A tyrosine on a short loop is the landmark of this site on an MmcQ/YjbR family DNA-binding protein from Bacteroidota. The binder is an antibody Fv, numbered sequentially along each chain. All structures and binding outcomes here are computed, with no affinity measurements behind them.

Target: MTLEDLRQTCISLPHVTEDVKYGTDLCFSIGNKIFCGTRIEGPFRTGIKCEESDFAHLVEREGIVPMPRLSKTFWIRIEKANSLTPAEWKNYLRKSYALVLSTLPLKVRQSLK

Starting design: VH: QITLKESGPTLVKPTQTLTLTCTFSGFLLATTGTLVSWIRQPPGKALEWLASILHINLKKNNPSLKSRLTVTKDTSKNQVVLTMTNMDPVDTATYYCARNEALDDDGAVMAVWGQGTLVTVSS VL: DIQMTQSPSSLSTSVGDRVTITCRASQGIMDLLAWYQQKPGKAPKLLIYAASSLLSGVASRFSGSGSGTDFTFTISSLQPEDVATYFCQQNLEMPYTFGQGTKLEIK

In the starting design, the first reference, light-chain Met30, Leu32 and Leu92 surround target Tyr22. Heavy-chain Leu35 and light-chain Met94 cover target Val20, while CDR-H3 reaches target Arg39, Glu41 and Arg45.

## Candidate 1: CDR-H1 and L1

Heavy-chain Thr32Arg with light-chain Leu32Asp is predicted to impair binding severely. Thr32 only grazes target Ile40, whereas Leu32 lies against target Tyr22. The variant has no reliable modelled pose, but a carboxylate is plausibly a poor replacement for leucine beside that ring.

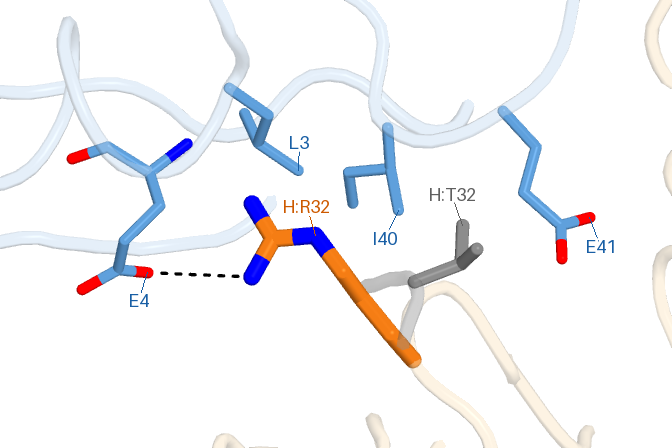
Heavy-chain Thr32Arg near target Ile40 and Glu41, with the old side chain gray, the new one orange and target residues blue. Throughout, dashed lines are the polar contacts of just the one model drawn; the text counts only contacts that most of the models share.

## Candidate 2: CDR-H1, H3 and L3

Heavy-chain Thr34Lys and Asp104Tyr with light-chain Tyr96Met are flagged in prediction as far looser than the reference. Asp104 originally makes a backbone hydrogen bond to target Arg39, and the other two touch the target lightly. No dependable complex emerges, so the cause stays open.

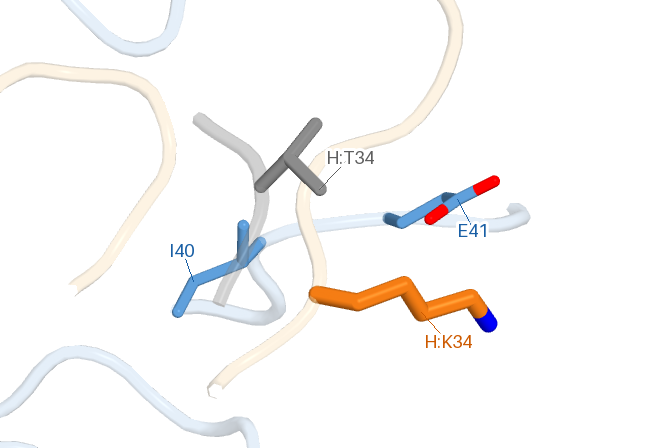
Heavy-chain Thr34Lys beside target Ile40 and Glu41.

## Candidate 3: CDR-H1 and L1

With heavy-chain Thr34Ser and light-chain Met30Ile, binding is expected to stay about level with the reference, which is retained. Serine still brushes target Glu41, and isoleucine takes over the packing against target Tyr22. Both preserve the character of the old side chain, which may explain the tolerance.

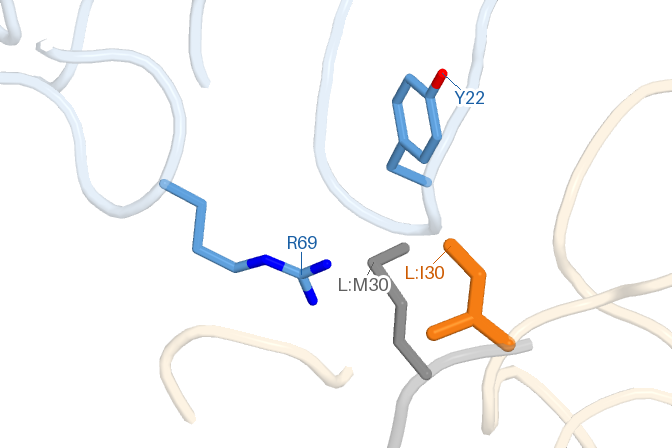
Light-chain Met30Ile with target Tyr22 and Arg69.

## Candidate 4: CDR-H3 and L3

The variant with heavy-chain Asn100Arg and light-chain Leu92Tyr is predicted to bind far less tightly than the reference. Asn100 originally rests on target Thr24, and Leu92 holds target Tyr22 through both packing and a backbone hydrogen bond. The variant cannot be placed with confidence; the larger side chains may crowd this loop.

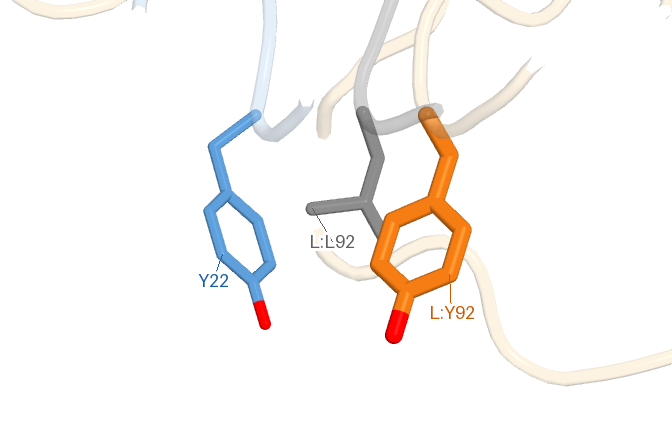
Light-chain Leu92Tyr beside target Tyr22.

## Candidate 5: two glycines

Heavy-chain Gly33Pro with Gly107Asn greatly improves predicted binding, and this variant becomes the reference. Proline skims target Ile40 and Glu41 as glycine does, while Asn107 adds a light touch on target Thr24. Elsewhere, heavy-chain Ile56 settles against target Leu3 and Arg7, and heavy-chain Lys60 forms a salt bridge with target Asp19, although heavy-chain Asp105 loses its bridge to target Arg39.

The same Ile56 and Lys60 contacts appear in candidate 3 without benefit. Replacing flexible glycines may instead help by steadying the loops.

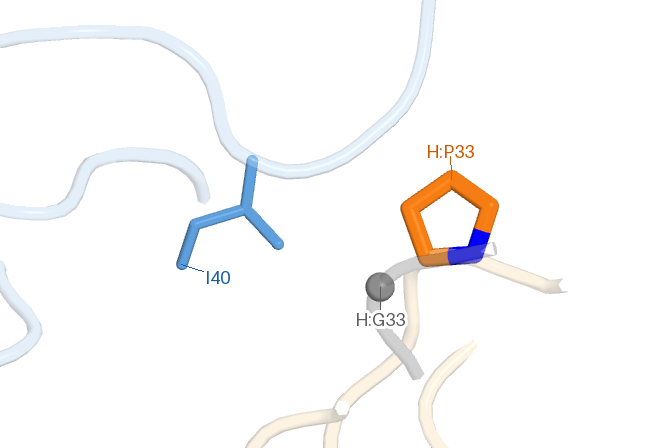
Heavy-chain Gly33Pro near target Ile40, with the earlier binder laid onto the variant's pose.

## Candidate 6: CDR-H3 and L3

Heavy-chain Leu103His with light-chain Glu93Asn is computed to be much looser than the reference. Neither residue at 103 has a steady target contact. Glu93, however, pairs with target Lys21, and neutral asparagine merely brushes that lysine and Val20. Losing the charge pair is the likelier cause.

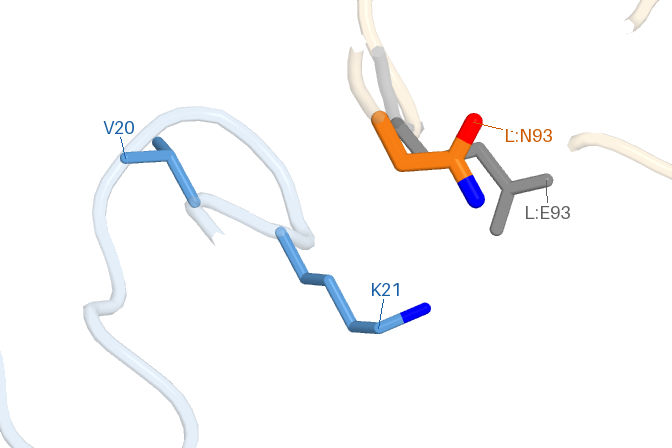
Light-chain Glu93Asn beside target Val20 and Lys21.

## Candidate 7: two phenylalanines

With heavy-chain Asp105Phe and light-chain Tyr96Phe, binding is expected to decrease. Phe105 keeps the backbone hydrogen bonds to target Arg39 and Arg45 and adds packing on Arg45, Arg77 and Glu79. Position 96 stays marginal to target Val20. The contacts do not explain the decline, though an acid may suit this arginine-rich patch better.

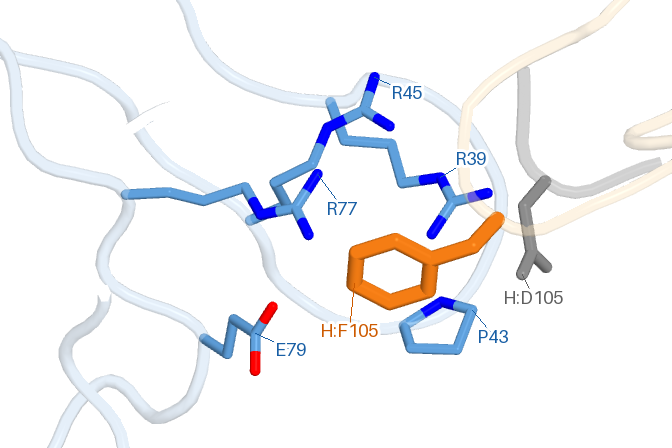
Heavy-chain Asp105Phe among target Arg39, Arg45, Arg77 and Glu79.

## Candidate 8: CDR-H1, H3 and L3

The variant with heavy-chain Thr34Ile and Asn100Asp plus light-chain Leu92Ile is modelled as binding much less tightly. Ile92 preserves both interactions with target Tyr22, and Ile34 still grazes target Glu41. Asp100 loses its slight contact with that glutamate, perhaps through charge repulsion. Heavy-chain Asp105 also gives up its backbone hydrogen bond to target Arg45.

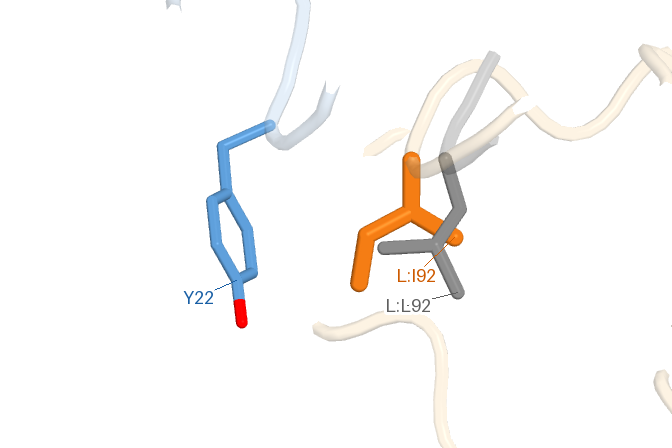
Light-chain Leu92Ile against target Tyr22.

## Candidate 9: CDR-H2 and L3

Heavy-chain Lys60Thr with light-chain Met94Ile sharply impairs predicted binding. In the reference, Lys60 bridges to target Asp19 and hydrogen-bonds to the backbone of target Glu18, while Met94 covers target Val20. No trustworthy pose results. Threonine lacks lysine's charge and reach, and branched isoleucine may fit this strand less easily than flexible methionine.

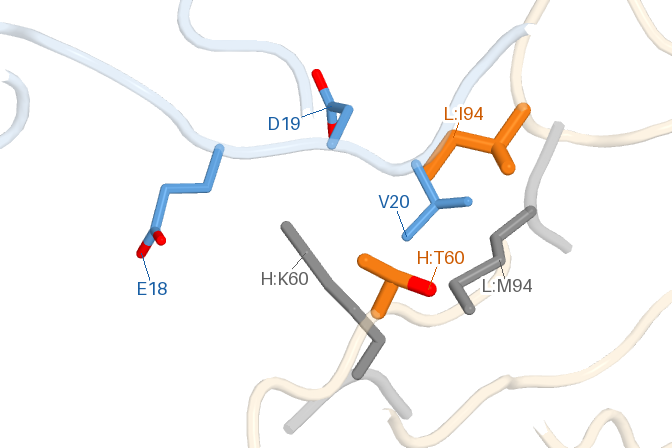
Heavy-chain Lys60Thr and light-chain Met94Ile along target Glu18, Asp19 and Val20.

## Candidate 10: CDR-H1, H3 and L1

Heavy-chain Pro33Glu and Asp106Glu with light-chain Met30Ile are flagged as looser than the reference in prediction. Glu106 keeps the salt bridge to target Arg45, and Ile30 keeps the packing on target Tyr22. Suspicion therefore falls on Glu33, which removes proline's rigidity and puts an acid near target Glu41.

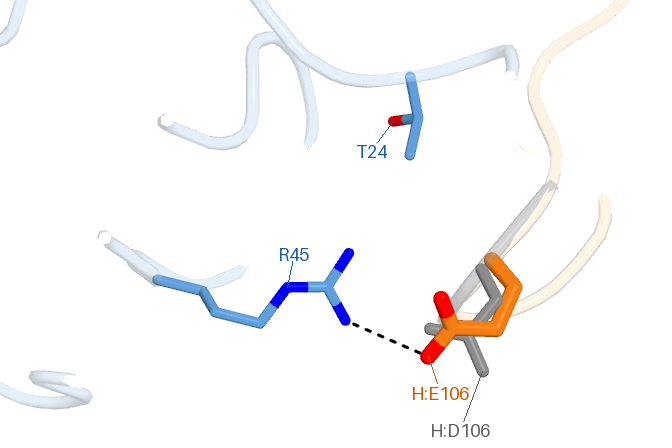
Heavy-chain Asp106Glu with target Thr24 and Arg45.

## Candidate 11: CDR-H1 and H3

With heavy-chain Pro33Trp and Asn100Leu, binding is expected to remain roughly level, and the reference stands. Position 33 trades light contact with target Ile40 and Glu41 for packing on target Leu3, Glu4 and Arg7. Heavy-chain Ile56 loses its own packing on that helix, so the effects may cancel. Leu100, like asparagine, only skims target Gly23 and Glu41.

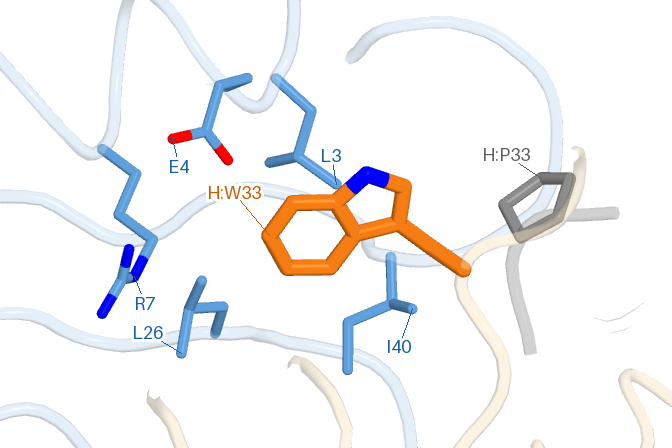
Heavy-chain Pro33Trp beside target Leu3, Glu4 and Arg7.

## Candidate 12: CDR-H2 and L3

The variant with heavy-chain Ile56Leu and light-chain Tyr96Thr is predicted to bind far less tightly. Ile56 normally sits against target Leu3 and Arg7, with a backbone hydrogen bond to the latter, while Tyr96 just reaches target Val20. Without a credible pose, altered branching at 56 and loss of the ring at 96 both remain possible causes.

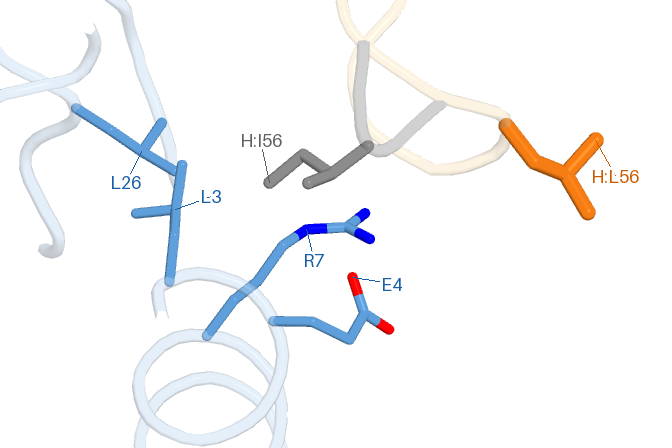
Heavy-chain Ile56Leu near target Leu3 and Arg7, with the variant laid onto the reference pose.

## Candidate 13: CDR-H2 and H3

Heavy-chain Ile56Lys with Asp106Thr is predicted to impair binding. Lys56 loses isoleucine's hold on target Leu3 and Arg7, perhaps repelled by the arginine. Thr106 exchanges the salt bridge to target Arg45 for several glancing contacts. New packing elsewhere, including heavy-chain Pro33 on target Leu3, apparently cannot compensate.

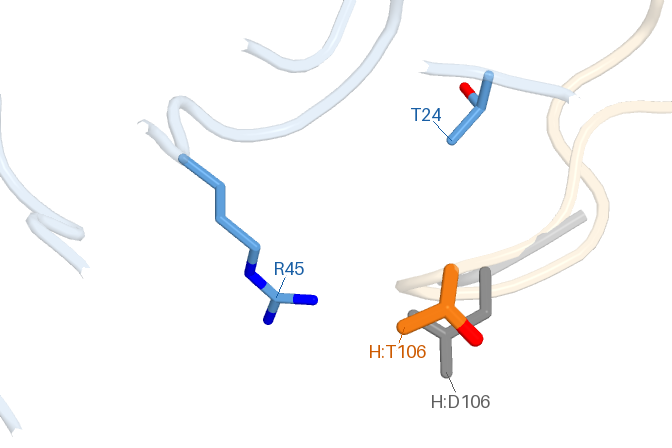
Heavy-chain Asp106Thr near target Thr24 and Arg45.

## Candidate 14: CDR-H1 and H2

Heavy-chain Thr34Val with Ile56Leu is computed to be far looser than the reference, and its placement is uncertain. Valine removes a hydroxyl near target Glu41, and leucine reshapes the side chain facing target Leu3 and Arg7. The parallel with candidate 12 suggests that isoleucine's shape matters, although Ile56Leu is never tested alone.

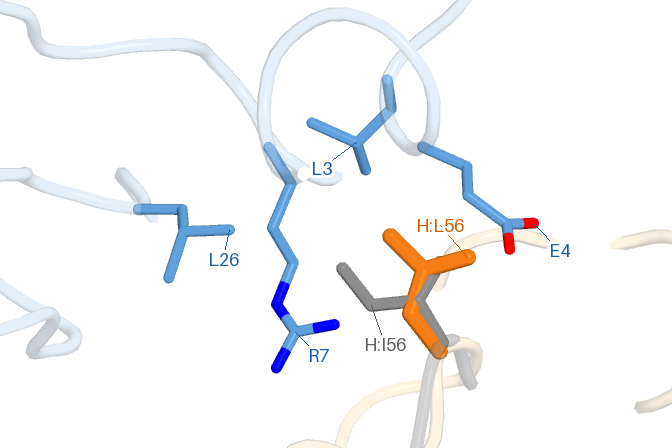
Heavy-chain Ile56Leu with target Leu3, Glu4, Arg7 and Leu26.

## Candidate 15: within CDR-H3

With heavy-chain Asn100His and Ala102Leu, binding is expected to increase, and both substitutions enter the reference. His100 keeps a faint contact with target Glu41 but loses the one with Gly23. Leu102 rests on target Glu41 as alanine does. Leucine may cover more of the glutamate's aliphatic stem, but the contacts alone do not explain the gain.

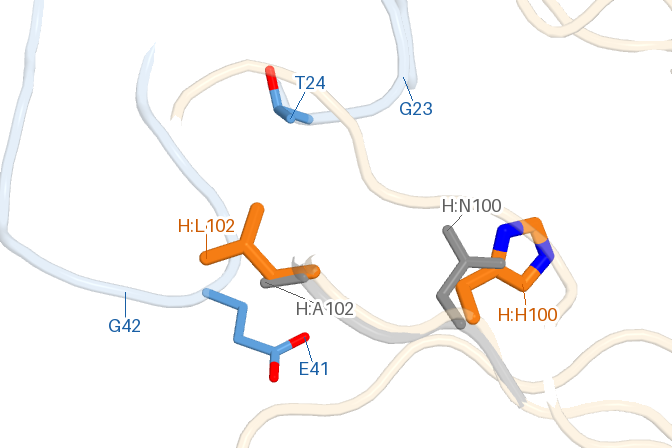
Heavy-chain Ala102Leu and Asn100His near target Gly23, Thr24 and Glu41.

## Candidate 16: CDR-H2, H3 and L1

The variant with heavy-chain Leu58Phe and His100Arg plus light-chain Met30Leu is predicted to bind more tightly and becomes the reference. Where Leu58 meets target Arg7 and Glu18, the broader phenylalanine spans target Glu18, Asp19, Val20 and Leu26. Arg100 turns histidine's faint contact with target Glu41 into a salt bridge and hydrogen-bonds to the backbone of target Gly23. Leu30 stays against target Tyr22.

Heavy-chain Asn57 also gains hydrogen bonds to target Glu4. Together these changes seem to outweigh the lost salt bridges from heavy-chain Arg99 to target Glu41 and light-chain Glu93 to target Lys21. Arg100 also occurs in candidate 4, so that setback may reflect light-chain Leu92Tyr or the different surrounding loops.

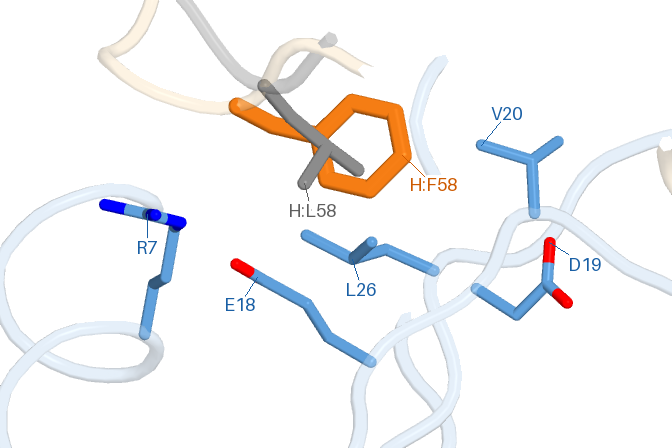
Heavy-chain Leu58Phe with target Arg7, Glu18, Asp19, Val20 and Leu26.

## What the predictions favor

Candidate 16 is the best overall, with predicted binding far above the start. It carries heavy-chain Gly33Pro, Leu58Phe, Asn100Arg, Ala102Leu and Gly107Asn, and light-chain Met30Leu.

Final design: VH: QITLKESGPTLVKPTQTLTLTCTFSGFLLATTPTLVSWIRQPPGKALEWLASILHINFKKNNPSLKSRLTVTKDTSKNQVVLTMTNMDPVDTATYYCARRELLDDDNAVMAVWGQGTLVTVSS VL: DIQMTQSPSSLSTSVGDRVTITCRASQGILDLLAWYQQKPGKAPKLLIYAASSLLSGVASRFSGSGSGTDFTFTISSLQPEDVATYFCQQNLEMPYTFGQGTKLEIK

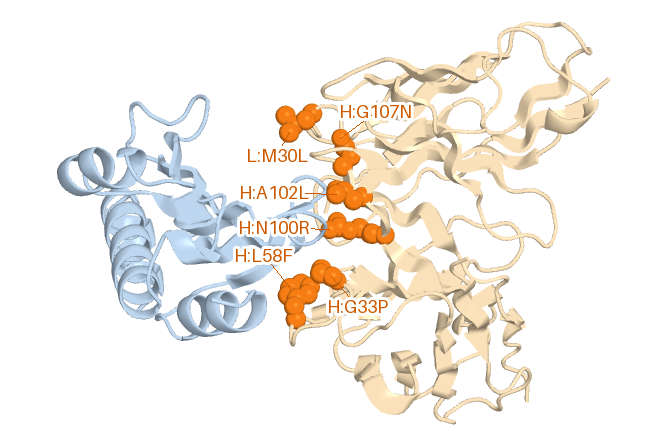
The whole final complex, with the target pale blue, the binder pale orange and side chains that differ from the start as orange spheres.

The predictions favor aliphatic side chains at light-chain 30, 32 and 92 around target Tyr22, and hydrophobic cover for target Val20 from light-chain Met94 and heavy-chain Leu35 and Phe58. Heavy-chain Ile56 and Asn57 supply packing and hydrogen bonds along the target helix. Complementary charges complete the interface: heavy-chain Lys60, Arg100 and Asp106 face target Asp19, Glu41 and Arg45, respectively. Heavy-chain Pro33 with Asn107 is preferred to two glycines, and heavy-chain Leu102 fits beside target Glu41.

The predictions disfavor variants with an acid at light-chain 32 or heavy-chain 100, tyrosine at light-chain 92, or a replacement for heavy-chain Ile56 or light-chain Tyr96. The same holds for removing the charge at heavy-chain 60, 105 or 106 or light-chain 93, and for abandoning a small hydroxyl side chain at heavy-chain 34. Every candidate combines substitutions, so each preference at a single position remains an inference.